Client: The target is a DUF402 domain-containing protein: MKLTKMKRKYADRRGWRRIISSQTCKKEFMWPAFHGEAVLIQFNEIKAPLSVVYGGVRTKTVDQNYSWLQLFPTYAPQFVLTAMFNAKRRLVQCYFDVIHQVGKDENGTPWFDDLYLDLILFPNHRLYLVDEDELNEALENGIITPEMYERAWRTAHQLMLSIKNHPDHFLRLVRDLRNTFPD

The starting minibinder is: NKLNLTPEETAARAAELEKQVGAIKMQFDDIMARGGSSEEDKKKFKQMFEELLALRQELIKSGLAESKVSDQIIDLMLQTYLAYLPLKDQ

Here is the predicted structure of the unmutated complex.
Amino acid sequence: MKLTKMKRKYADRRGWRRIISSQTCKKEFMWPAFHGEAVLIQFNEIKAPLSVVYGGVRTKTVDQNYSWLQLFPTYAPQFVLTAMFNAKRRLVQCYFDVIHQVGKDENGTPWFDDLYLDLILFPNHRLYLVDEDELNEALENGIITPEMYERAWRTAHQLMLSIKNHPDHFLRLVRDLRNTFPD
Amino acid sequence: NKLNLTPEETAARAAELEKQVGAIKMQFDDIMARGGSSEEDKKKFKQMFEELLALRQELIKSGLAESKVSDQIIDLMLQTYLAYLPLKDQ
Repeated sequence: MKLTKMKRKYADRRGWRRIISSQTCKKEFMWPAFHGEAVLIQFNEIKAPLSVVYGGVRTKTVDQNYSWLQLFPTYAPQFVLTAMFNAKRRLVQCYFDVIHQVGKDENGTPWFDDLYLDLILFPNHRLYLVDEDELNEALENGIITPEMYERAWRTAHQLMLSIKNHPDHFLRLVRDLRNTFPD
Repeated sequence: NKLNLTPEETAARAAELEKQVGAIKMQFDDIMARGGSSEEDKKKFKQMFEELLALRQELIKSGLAESKVSDQIIDLMLQTYLAYLPLKDQ
């Protein structure tokens, strides 16, 4: 796949054709562990479930009544965390997008510019780093600078060390944040 | 550049910010070298993060958002944030 520009992802997941009906709720937090906006998408009606595979294990991440809680930091850190919950409101995975920047559109909807590297953390503490080849391609094609490339790896490495040292912290954080939203 | 700084004033501001960030980096590295994981260490990391946040806002007002010192602040903010993240009673 030839990369020509940095990907921008929006909190409302606009243009995602799998979603027939969803609701979003946005809350601002000034917690010690999270400063920013959290955006909850509740999937009321979808065309088809979505499953992903990491380490040979299939995990369903989208189905009827699943929800995604997306954490958009106001300042640093340099990642956006998406916590994915099943229909019984149980956490199924945490998805860390390593990012270049965050912002908001004219309607106040958060977005981020993706730096390709992703970390996937499961409730059983399994941890995967993925998409190194996309980051390398972006550098080779001049889409990102050497400084952006180095920062992406520093962020990913620091996240991996933090998660390995404190494997329950992000899992607890996203569950606590989710509990502040209605069912 | 919200402060309307001259090139010379901007360079002086960047140098001052680099000195401040370097001091915080030295303190952070010292704590980490001794395995800093106590609740007191986490409180220090949180204080460092908050100081860096203020420095970053000052840096943006000075027109330095895309500078080398901005990158240094962003990197250290992430390190201090992740280091204090397990702090339980805020």

Consultant: Every structure and binding outcome here is a computer prediction, not a measurement.

Client: What does Q79F do to the binder?

Consultant: It is predicted to be harmful, so the starting design remains the incumbent. Binder Gln79, in helix 3, rests against target Gln158. With phenylalanine, no reliable pose emerges; a large nonpolar ring may suit that polar neighbour poorly.

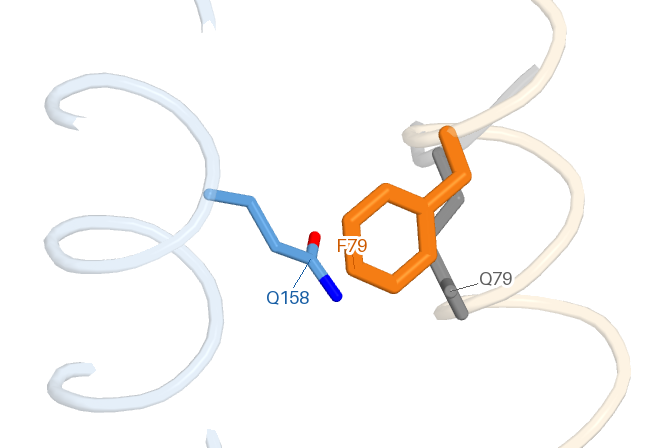
Q79F beside target Gln158, with the old side chain gray, the new one orange and the target blue. Dashes in these pictures mark polar contacts in a single prediction; the text goes by what most predictions agree on, which may be fewer bonds.

Client: And Y81M+P86D?

Consultant: Harmless in the prediction, but no gain, so the incumbent stays. Binder Tyr81 hydrogen-bonds to the target's Ala33 backbone and touches Pro77 and Phe79; methionine keeps only Phe79. Binder position 86 trades target His169 for His166. The pose shifts, and new contacts with target Trp31 may offset the losses.

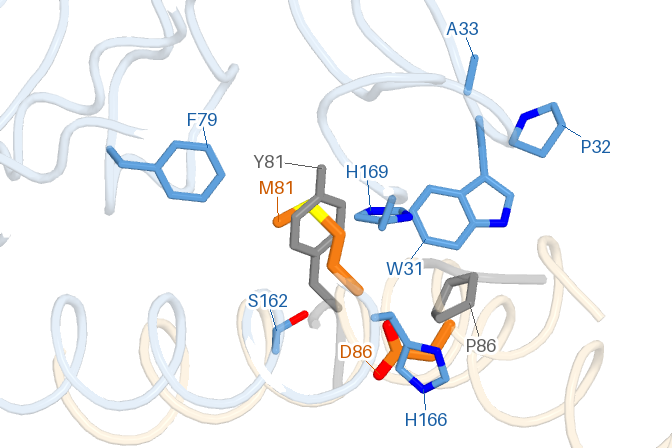
Y81M+P86D with target Trp31, Ala33, Phe79, His166 and His169.

Client: What about D75Y?

Consultant: This mutation is predicted to be very harmful. Binder Asp75, in helix 3, forms a salt bridge with target Arg154. Tyrosine lacks the negative charge, which may explain why the mutant has no dependable pose.

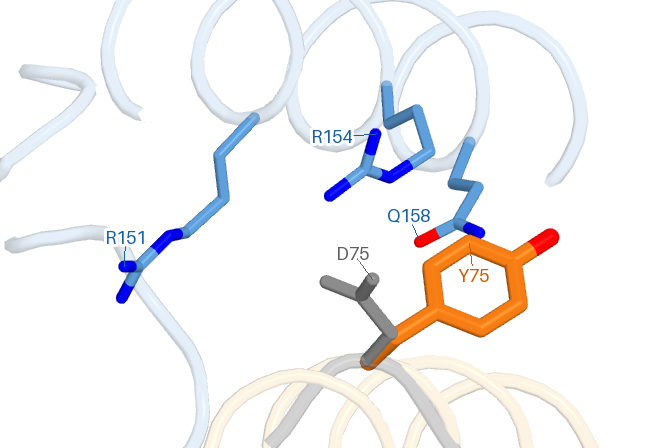
D75Y laid onto the incumbent's pose, near target Arg151, Arg154 and Gln158.

Client: L53K+Q57Y, in helix 2?

Consultant: Expect it to be very harmful. Binder Leu53 lies against target Tyr75, while binder Gln57 has no stable partner. The mutant's placement is uncertain, and neither mutation can be blamed alone.

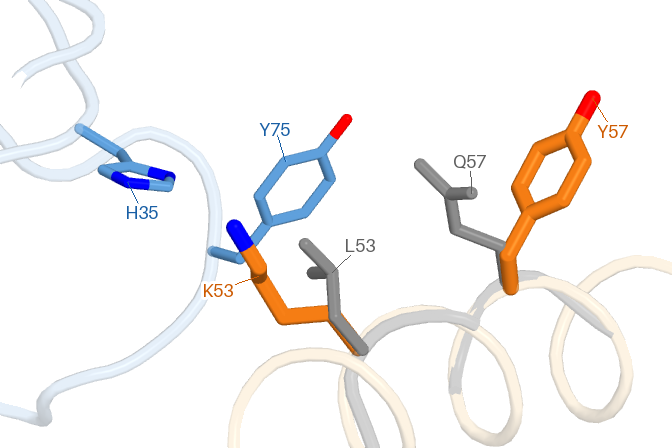
L53K+Q57Y overlaid on the incumbent's pose, with target His35 and Tyr75.

Client: How does K2V fare?

Consultant: It is predicted to be harmless, leaving the incumbent in place. Neither lysine nor valine at this loop position steadily touches the target, though binder Met77 picks up target Tyr75.

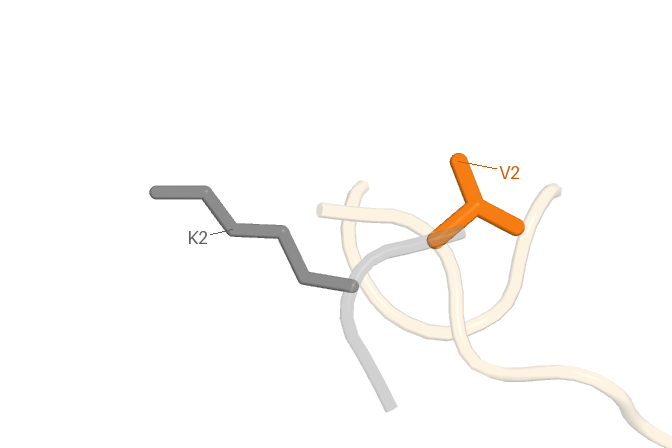
K2V, with no target residue close enough to draw.

Client: And L78D+P86L?

Consultant: The pair is predicted to be very harmful, with no convincing pose. Binder Leu78 nestles among target Phe79, Thr155 and Gln158, where burying a charge is probably costly. Binder Pro86, against target His169, changes too, so the cause isn't isolated.

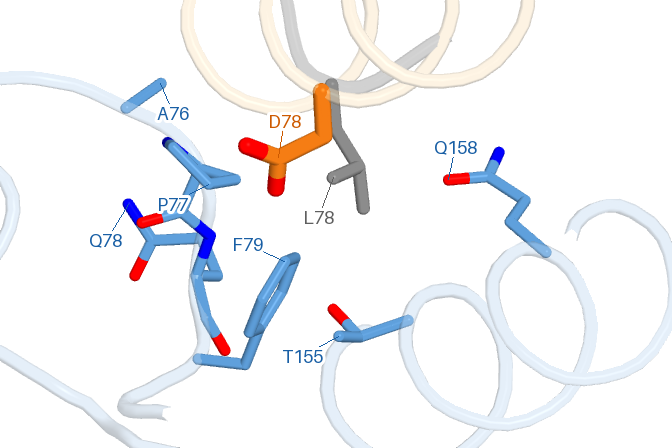
L78D laid onto the incumbent's pose, among target Phe79, Thr155 and Gln158.

Client: What happens with D75T?

Consultant: Very harmful, the prediction says, and the binder cannot be placed reliably. Small threonine fares like bulky tyrosine, suggesting that the problem is losing the charge that pairs with target Arg154.

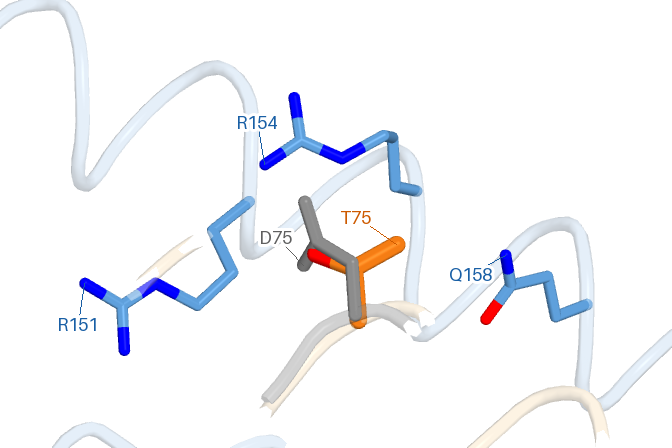
D75T overlaid on the incumbent's pose, near target Arg151 and Arg154.

Client: L82V+Q90M?

Consultant: This mutant is predicted to be very harmful and lacks a trustworthy pose. Binder Leu82 reaches target Gln158, Leu159 and Ser162, whereas binder Gln90 only grazes target Pro32. Valine, shorter and less suited to helices, is the likelier culprit, though that is unproven.

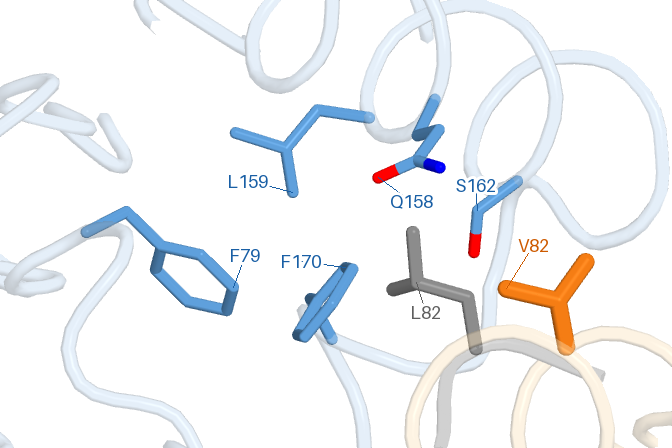
L82V with target Gln158, Leu159 and Ser162.

Client: What about L85N?

Consultant: It comes out as very harmful to predicted binding. Binder Leu85 meets target Ala33 and Phe170, a nonpolar patch that probably suits a polar amide badly. No credible pose remains.

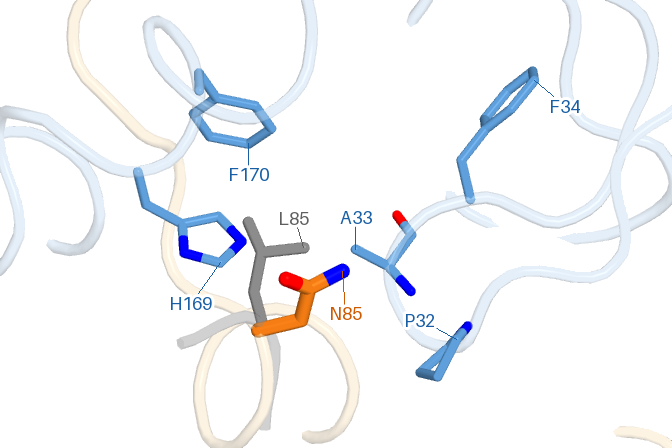
L85N laid onto the incumbent's pose, near target Ala33 and Phe170.

Client: And F49L?

Consultant: That is predicted to be very helpful, and the mutant becomes the incumbent. In helix 2, binder Phe49 only brushes target Ala76, while leucine settles against target Tyr75. The pose shifts: binder Met77 gains target Tyr75 and Pro77, and binder Ile74 gains a backbone hydrogen bond with target Gln78. Binder Tyr81 loses its bond to target Ala33 and its contact with Phe79. The smaller side chain may let both helices sit better against the target's loop.

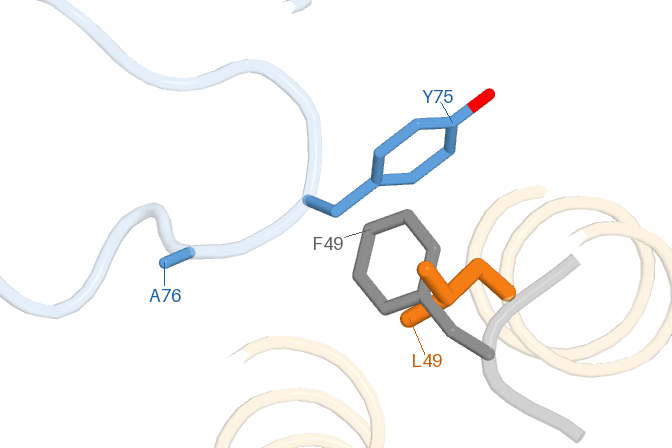
F49L beside target Tyr75 and Ala76.

Client: What does K2V+L59A do?

Consultant: It is predicted to be helpful, so both mutations join the incumbent. Neither position steadily touches the target, before or after, so direct contacts don't explain it. Elsewhere, binder Arg56 meets target Pro77, and binder Glu66 hydrogen-bonds to target His100. K2V alone is neutral in the starting design, which hints at an indirect effect of L59A in helix 2.

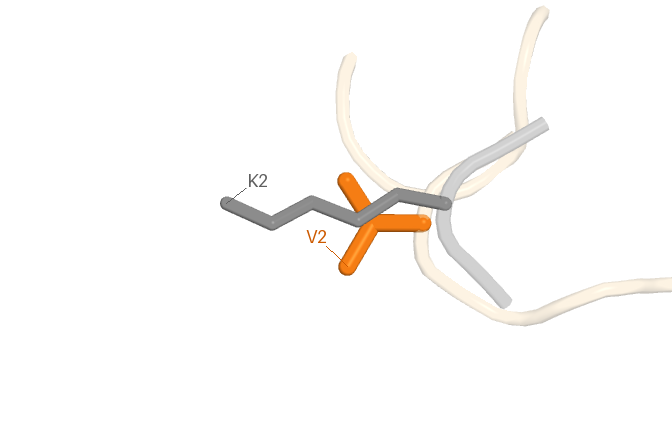
K2V, with no target residue within drawing range.

Client: I74D+K88L?

Consultant: Helpful, by the prediction, and this mutant takes over as incumbent. Binder Asp74 keeps the backbone hydrogen bond with target Gln78 but loses isoleucine's packing there. Binder Leu88 retains target Pro32 and adds Ala33, a plausible nonpolar match. Binder Tyr81 regains its bond to target Ala33, and binder Leu82 reaches target Phe170. The credit belongs to the pair.

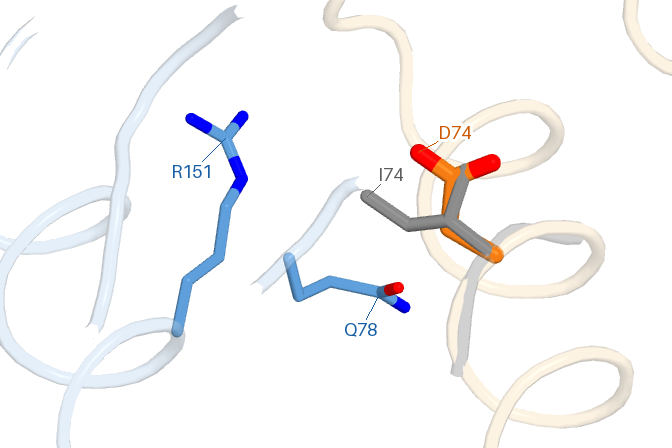
I74D with target Gln78 and Arg151.

Client: How about Y81L+L85I?

Consultant: The pair is predicted to be harmless, and the incumbent stands. Binder Leu81 keeps target Tyr75 but gives up Pro73, Ala76 and the Ala33 hydrogen bond. Binder Ile85 holds target His169 and Phe170 while losing Ala33. Nonpolar substitutes appear sufficient here.

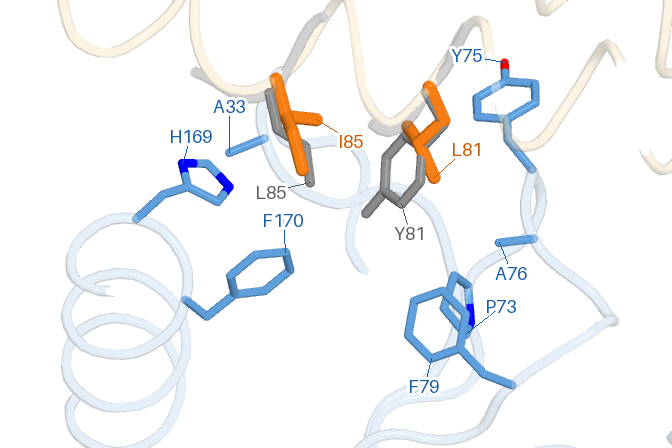
Y81L+L85I among target Ala33, Tyr75, His169 and Phe170.

Client: And D75E+L82H?

Consultant: Together they are predicted to be very harmful. Binder Glu75 preserves the salt bridge with target Arg154, though not the packing against it. Binder His82 keeps target Leu159 and Ser162 but loses Gln158 and Phe170, and binder Leu85 also loses Phe170. Histidine may be too polar for this patch, but the longer acid could contribute.

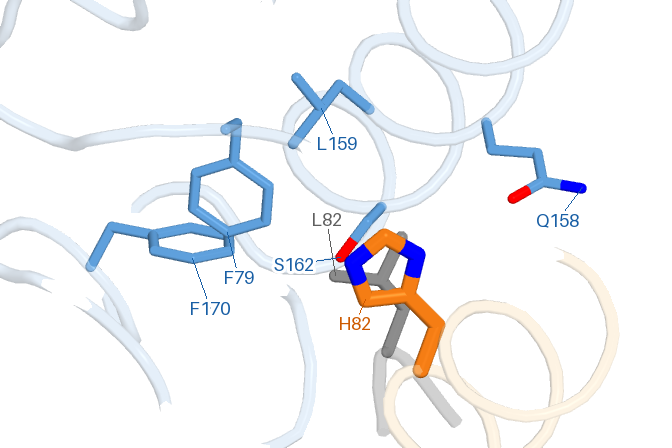
L82H with target Gln158, Leu159, Ser162 and Phe170.

Client: What of L53Y+Q79R?

Consultant: It should be harmless, with predicted binding about level, so it isn't kept. Binder Tyr53 touches target Thr74 and Tyr75, as leucine does. Binder Arg79 leans on target Gln158, which glutamine only skims in the incumbent; a flexible polar chain seems acceptable there.

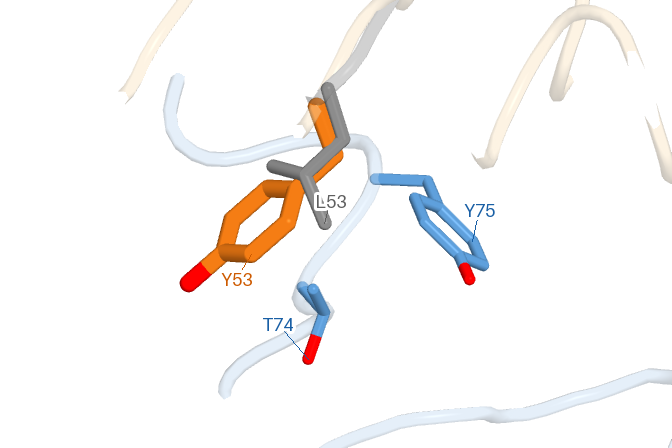
L53Y beside target Thr74 and Tyr75.

Client: L53E+D89L?

Consultant: This mutant is predicted to be harmless, without displacing the incumbent. Binder Glu53 still meets target Thr74 and Tyr75, so that position can evidently carry a charge. Binder position 89 exchanges a salt bridge with target Arg172 for packing against Ala33, His169 and Leu173, possibly an even trade.

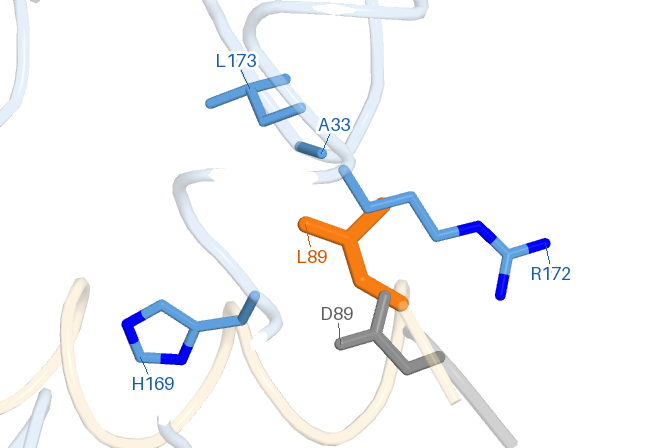
D89L with target Ala33, His169, Arg172 and Leu173.

Client: And E66M+L85A?

Consultant: The predicted effect is harmless, and the incumbent stays. In a binder loop, Met66 replaces the hydrogen bond to target His100 with packing against His100 and Gln101. Binder Ala85 keeps only target Ala33, while binder Pro86 picks up target His169. Compared with L85N, this suggests that position 85 tolerates shrinking better than polarity, although the backgrounds differ.

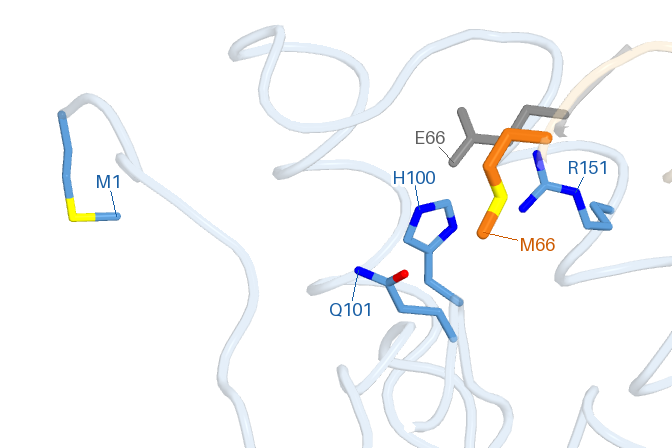
E66M near target His100 and Gln101.

Client: Which design ranks best overall?

Consultant: The incumbent carrying K2V+F49L+L59A+I74D+K88L, with a confidently modelled interface and predicted binding far better than the start's: NVLNLTPEETAARAAELEKQVGAIKMQFDDIMARGGSSEEDKKKFKQMLEELLALRQEAIKSGLAESKVSDQIDDLMLQTYLAYLPLLDQ

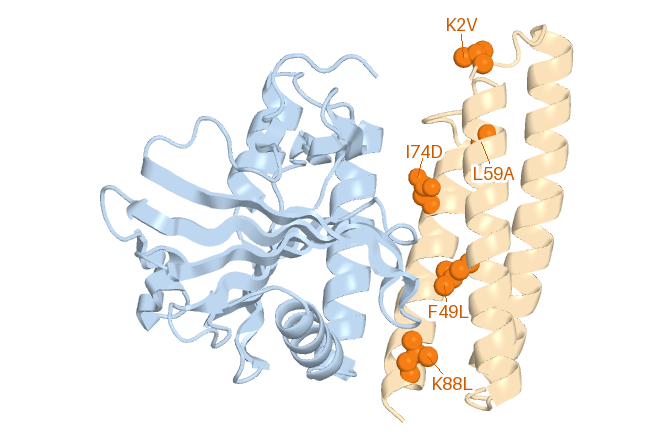
The final complex, with the target pale blue, the binder pale orange and side chains that differ from the start as orange spheres.

Client: So what does this target want from a binder?

Consultant: The predictions favor an interface carried by helix 3, with acids beside a nonpolar stripe. Binder Asp71 and Asp75 pair with target Arg151 and Arg154. Binder leucines 78, 82 and 85 cover the target surface around Phe79, Leu159 and Phe170. In helix 2, leucine is preferred to phenylalanine at 49, joining binder Met77 against target Tyr75. Binder Asp74 and Leu88 are favored as a pair, as are Val2 and Ala59. Binder positions 53, 66, 81, 86 and 89 look more permissive, though only paired mutations show it.

Avoid removing the acid at binder position 75, or placing phenylalanine at 79 or asparagine at 85. Be wary, too, of aspartate at 78 and valine or histidine at 82, each of which appears in a pair predicted to be very harmful.